Scientist: The target is a DUF4145 domain-containing protein from Streptomyces, with this sequence: MDDFDDSTLEELAAMISGDEAGMKRRGGWELAPFLRRAGWDDVPDHDGSPRNPWLLDLLRERKEDDAGDIERVVLRLADRREYQQQPSEYTPVIERLQEVLALEGRCVDYRNGRPSLTEYDPDEPPRPQRVELKVTITDIVADPDLARAVQLRLDEAHTCQEHGAYTSAVIMLGSLLEGVLVHAAEVRPASEPLSKPLRSAGMQDLVQHAYVNGWIDQDAKMASELLRTYRNLVHPLAEKRAKHSADFDTADLCWSTVNAVLNDLAASGV

The starting minibinder is: SKKKEKAEKIIKELEEKGKDILKNIPSMTPEERFKALQEYFEEVNEAAEENPEYAEEFQEVLEKFLRGMWKIFLERRAR

A model of the two together, with the target as the first chain:
Amino acid sequence: MDDFDDSTLEELAAMISGDEAGMKRRGGWELAPFLRRAGWDDVPDHDGSPRNPWLLDLLRERKEDDAGDIERVVLRLADRREYQQQPSEYTPVIERLQEVLALEGRCVDYRNGRPSLTEYDPDEPPRPQRVELKVTITDIVADPDLARAVQLRLDEAHTCQEHGAYTSAVIMLGSLLEGVLVHAAEVRPASEPLSKPLRSAGMQDLVQHAYVNGWIDQDAKMASELLRTYRNLVHPLAEKRAKHSADFDTADLCWSTVNAVLNDLAASGV
Amino acid sequence: SKKKEKAEKIIKELEEKGKDILKNIPSMTPEERFKALQEYFEEVNEAAEENPEYAEEFQEVLEKFLRGMWKIFLERRAR
């Protein structure tokens, strides 16, 4: 089995301590608890020495004793539960981690919100980084009462996701997406008219309309259609399938879809 | 056991077919992508109906394919 390179252990120590901008920082007293949460046994308390060398010495020791302990650290760093208090701290860590792991021929993938370490396979595309919202709702919706209602729904979906209510978050995000596209169809000058009355238009019609009018790009259109397809899979009336719930990974894809559409709508005008 | 082996073989075949479809997605037209999605869903649904004891496993096959397709379109938009 290939061991992790020593330079990779240096990067892991830096990601655990989190001194780089945007990362979750762990003070000395937080280091041993993190390693215990990763599944290490017999972890000494931090002795007050510089954090990165202390971590690196432990990582080197554990690599020699049980290479599985290094994988446990990788998986805990990739675990979104470490970033619940400030989810934005996840992105810079996972980006760096995936870069470092790619040099090892590895990557992190997620099943049901749980990270796993897999071989890097160019035929199975890596999980995309989350598309972030780059605009305010008032860049998309000029009516301040409507903008506040949209923002409230975004906040409610975020709260659902924070509490593990992923299916609820997906449903709310789909409803929000549909509502924003209806609004755009109502207020924007269209070079291509909608083929049916707006009251009769479904999600598929609204997404196509936005695309042909240049308000969203092809990737945002396709992602929106996949959101609709997924929402139909989790619909309570899908009677012939085993029950399943949305997971964190799927909710994250829905967020990226909504944010891509909102960003495109803002760029194409109000 | 014999039913289990048959279902596992079908699941593996569908997973490999899904991977092949996903590999080709970037080179497809929008119409080809929609058709590939529709045909794949129909094939997996038919297999699930023929093997109802393994419905959860077939649902997971569909979700894996859908997430893979979703990732392809979102990769260009990240950041």

Colleague: Every structure and outcome here is computed, with each mutation's effect judged by comparing predicted interfaces, so nothing is measured.

Scientist: The first round makes I72T and E75H in the binder's third helix, where I72 grazes target P125 and E75 grazes P126. What happens?

Colleague: The pair is predicted to impair binding, and the starting design remains the incumbent. No reliable bound pose emerges, which such faint original contacts do little to explain.

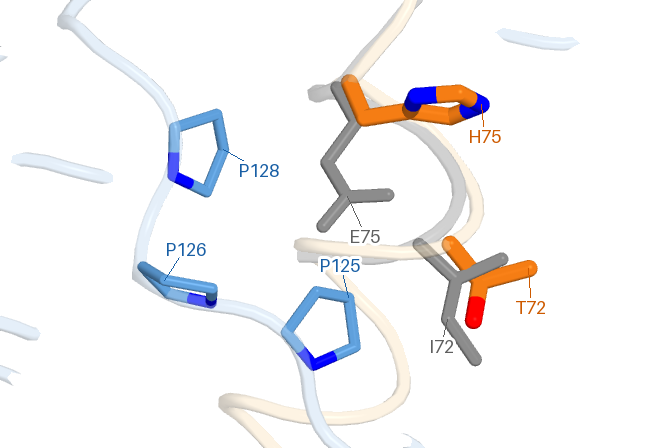
Binder mutations I72T and E75H near target P125, P126 and P128, with old side chains gray, new ones orange and target residues blue. Each close-up shows one of several predicted models, with close polar atoms joined by dashes; the discussion ignores those that don't recur across predictions.

Scientist: What about W70M with F73Y, on the same helix? W70 sits among target A223, L226, L227, Y230, T250, L253 and C254 and hydrogen-bonds to T257, while F73 rests on M222 and L226.

Colleague: The calculation disfavors them and cannot place the binder with confidence. Methionine lacks tryptophan's broad ring and hydrogen-bond donor, while tyrosine brings a hydroxyl to a greasy patch. Either could be responsible.

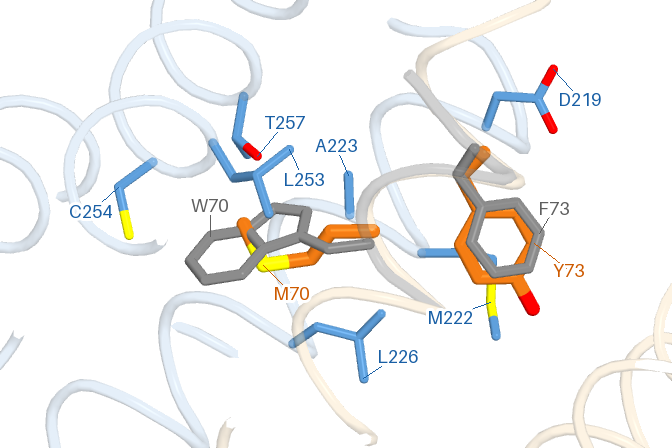
W70M and F73Y, with target M222, L226, L253 and T257.

Scientist: Take Q59Y, earlier in that helix. The glutamine lies against target H244 and hydrogen-bonds to it.

Colleague: This is predicted to improve binding greatly, and it becomes the incumbent. Y59 gives up the hydrogen bond but packs against target L233, A242 and H244, so the ring probably helps by covering more nonpolar surface. In the binder's second helix, R33 also gains a hydrogen bond to target Q218, and F34 meets Q204 and E225.

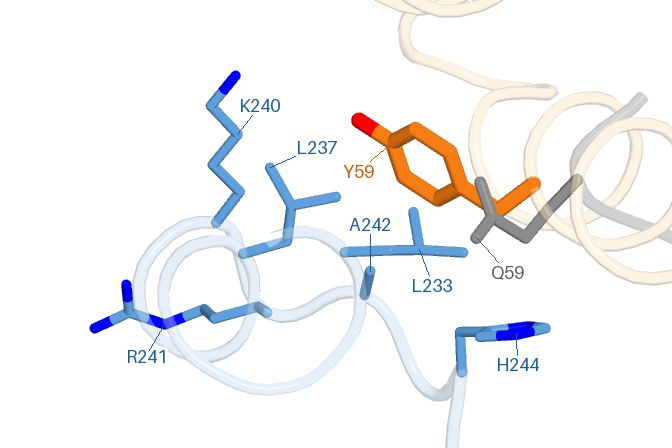
Q59Y, with target L233, A242 and H244.

Scientist: How does L37M fare? That second-helix leucine leans on target L226.

Colleague: It is disfavored by the calculation. Methionine still reaches L226, but binder R33 loses its bond to target Q218 and F34 leaves Q204. The branched, less flexible leucine may seat this helix better.

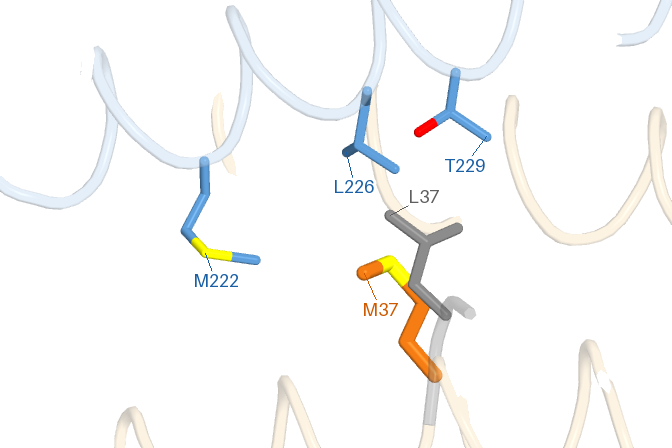
L37M, with target M222, L226 and T229.

Scientist: Consider F73N with R77K. In the incumbent, F73 covers target D219, M222 and L226. R77, a turn farther along, touches V131, packs against A260, hydrogen-bonds to its backbone and forms salt bridges with D217 and D264.

Colleague: Together they are predicted to impair binding severely, leaving no trustworthy pose. Asparagine is small and polar for that largely hydrophobic spot, and lysine keeps the charge without arginine's spread of hydrogen-bond donors. Their effects cannot be separated.

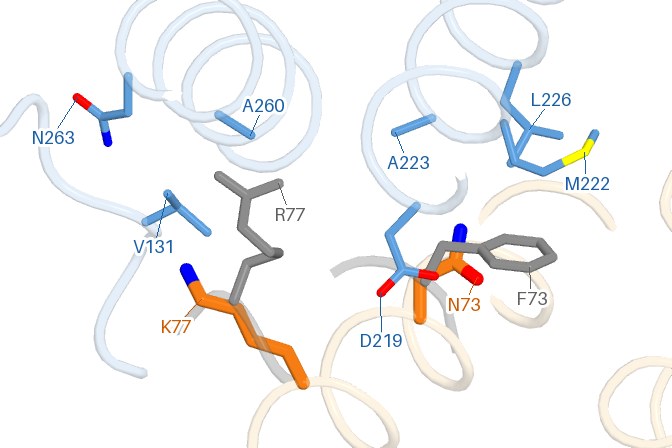
F73N and R77K laid onto the earlier design's pose, with target D219, M222, L226 and A260.

Scientist: And E60R? This third-helix glutamate only brushes target H244.

Colleague: Predicted binding is essentially unchanged, so the incumbent stays. R60 lands near the like-charged target R111, while binder K19 gains a salt bridge to target D123 and binder Y59 leaves H244. Gains and losses may cancel, or this peripheral position may matter little.

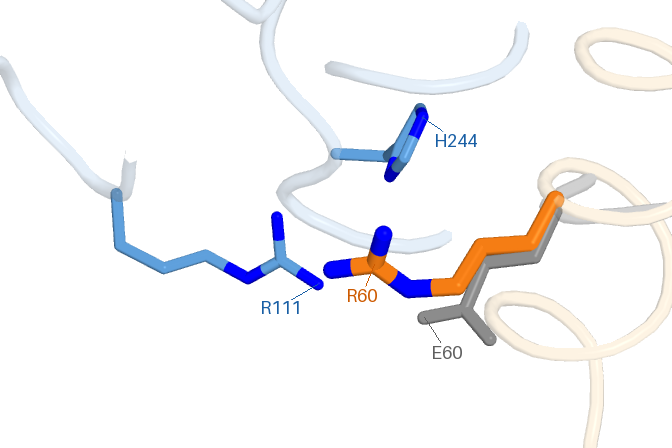
E60R, with the old binder laid onto the new pose and target R111 and H244 drawn.

Scientist: This round pairs L37H with M69Q. From the second and third helices, both original residues contact target L226, and M69 also meets M222.

Colleague: The calculation strongly disfavors the pair, and the binder's placement becomes uncertain. Both mutations bring polar groups to a hydrophobic patch, where burying them is probably costly.

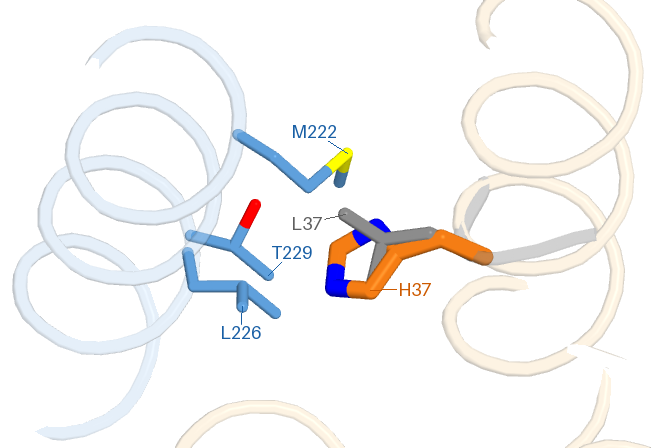
L37H laid onto the earlier design's pose, with target M222, L226 and T229.

Scientist: What of L62W with W70I, both in the third helix? L62 lies on target L233. W70 occupies its pocket around L226, Y230 and L253, hydrogen-bonding to T257 and the backbone of A223.

Colleague: They are predicted to impair binding sharply, with no dependable pose. Isoleucine may leave the pocket underfilled and cannot make those bonds, while tryptophan may crowd position 62. Both replacements of W70 fare poorly, though each comes with another mutation.

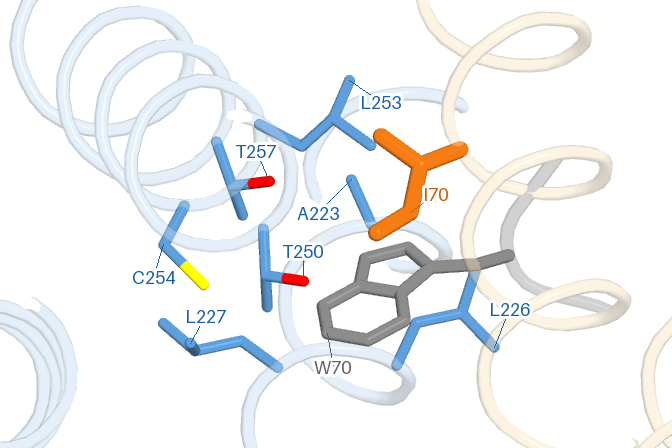
W70I, with target A223, L226, L253 and T257.

Scientist: Then E56L with E63N, on that same helix. E56 skims target A242 and K243. E63 packs against Y230 and H244, hydrogen-bonds to both and to T250, and sits near the like-charged D247.

Colleague: The calculation is about indifferent, and the incumbent holds. L56 settles against target H244, and N63 keeps only the hydrogen bond to that histidine. Added packing and relief of charge repulsion may offset the lost bonds.

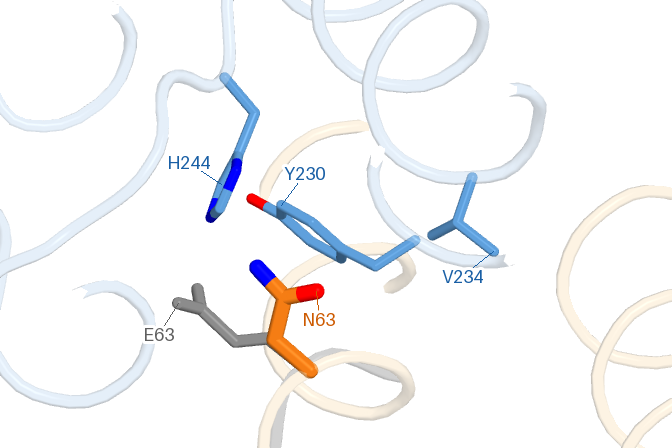
E63N, with the old binder laid onto the new pose and target Y230, V234 and H244 drawn.

Scientist: Suppose those same glutamates, one skimming the target loop and one bonded to Y230, H244 and T250, undergo E56R and E63F.

Colleague: That combination is predicted to impair binding. R56 touches target A242, and F63 packs widely against Y230, L233, V234, L237 and H244. However, the hydrogen bonds from position 63 disappear, as does the salt bridge between binder R67 and target D247. The extra hydrophobic contact may not repay those losses, although R56 could contribute too.

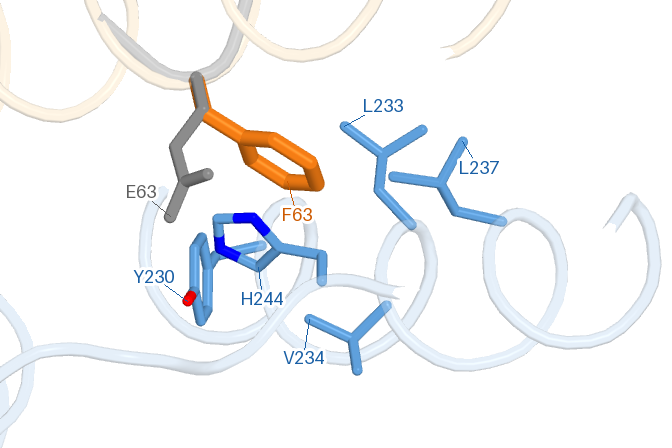
E63F, with the old binder laid onto the new pose and target Y230, L233, L237 and H244 drawn.

Scientist: How about L66V with R77Q? Midway along the third helix, L66 rests on target T229 and Y230. R77 still touches V131 and A260 and pairs with D217 and D264.

Colleague: These are heavily disfavored by the calculation, which finds no convincing pose. Valine is shorter and less suited to helices than leucine, so it may leave a gap. Glutamine gives up the salt bridges, but this pair cannot show whether they matter.

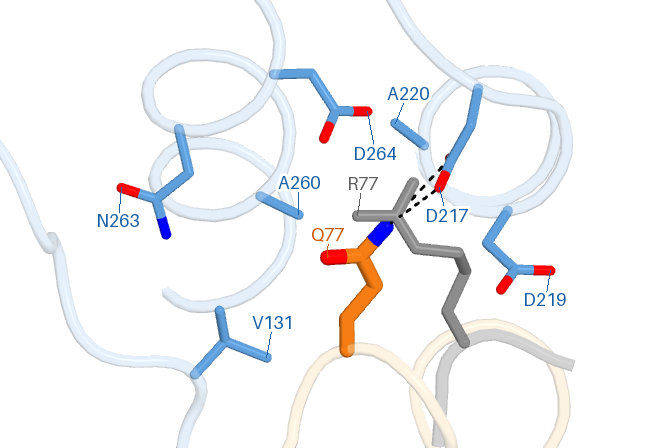
R77Q, with target V131, D217, A260 and D264.

Scientist: Now F73I with R77I. These replace the ring over target D219, M222 and L226, and that same salt-bridging arginine beside V131 and A260.

Colleague: They are predicted to improve binding substantially, giving a new incumbent. I73 keeps the ring's partners and adds target A223, while I77 packs against V131, D219 and A260. The arginine's salt bridges are therefore dispensable in this combination. Compact hydrophobic side chains may fit here better than the polar ones tried earlier, though neither isoleucine can be credited alone. Binder K19 and K71 also gain salt bridges to target D123 and E124, respectively.

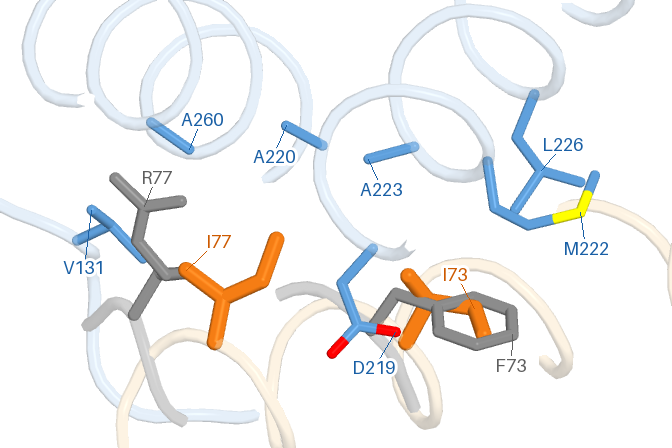
F73I and R77I, with the old binder laid onto the new pose and target V131, M222, A223 and A260 drawn.

Scientist: What do E56L and L74G do? E56 now touches target K243, and L74, late in the third helix, nestles against P128, L253 and S256.

Colleague: The calculation disfavors them by a wide margin. L56 meets target K240 and R241, but G74 retains only a glancing contact with P128. Glycine removes the side chain and tends to destabilize helices. It is the likelier cause, since E56L appeared in a neutral pair earlier, but it is never tested alone.

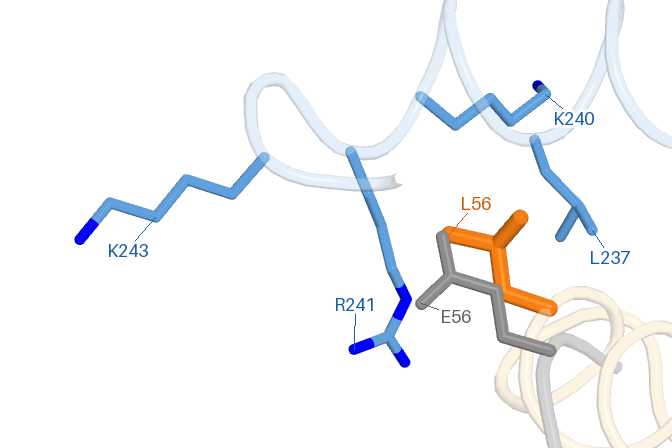
E56L, with target L237, K240, R241 and K243.

Scientist: Take K71Y with A78N, toward the binder's C-terminus. K71 pairs with target E124 and lies along P125, R127, P128 and L253. A78 makes a backbone hydrogen bond to target R80.

Colleague: The pair is predicted to improve binding and becomes the incumbent. Y71 loses the salt bridge but keeps the packing, adds target P126 and hydrogen-bonds to R127. N78 bonds to the backbone of target Q129. Aromatic rings often pack well on prolines, so both mutations may help hold this loop, in unknown proportions.

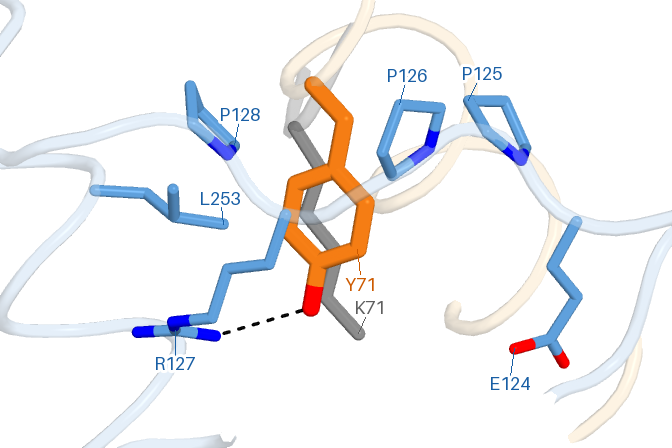
K71Y, with target E124, P125, P126, R127, P128 and L253.

Scientist: Which design comes out best overall?

Colleague: That one, carrying Q59Y, K71Y, F73I, R77I and A78N. Its modelled interface is confident, and it is predicted to bind far better than the start. Its sequence is: SKKKEKAEKIIKELEEKGKDILKNIPSMTPEERFKALQEYFEEVNEAAEENPEYAEEFYEVLEKFLRGMWYIILERINR

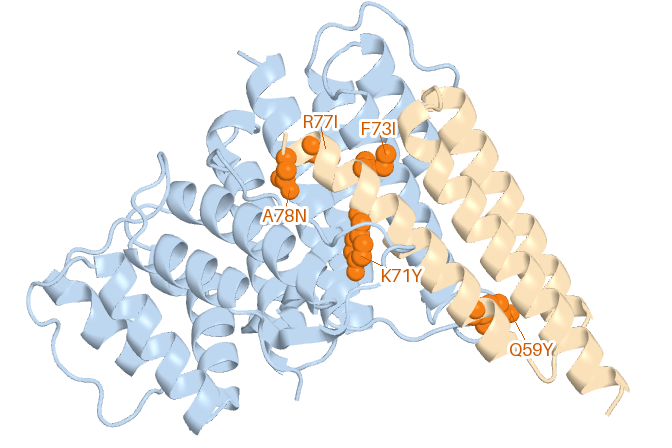
The whole final complex, with the target pale blue, the binder pale orange and side chains that differ from the start as orange spheres.

Scientist: So what does this target want from a binder?

Colleague: The predictions favor a hydrophobic face on the binder's third helix, centered on W70 in the pocket around target L226, Y230 and L253. Around it they favor L66, M69 and L74, with L37 from the second helix, and compact isoleucines at 73 and 77. Tyrosine suits 59, beside target L233 and H244, and Y71 with N78 suits the target's proline-rich loop. Position 63 seems to prefer a hydrogen-bonding side chain, while 60 tolerates charge reversal.

They argue against shrinking 66, 70 or 74, enlarging 62, or putting polar groups against target M222 and L226. Those warnings come from paired mutations, so they are less certain for any single position than the predicted gain from Q59Y.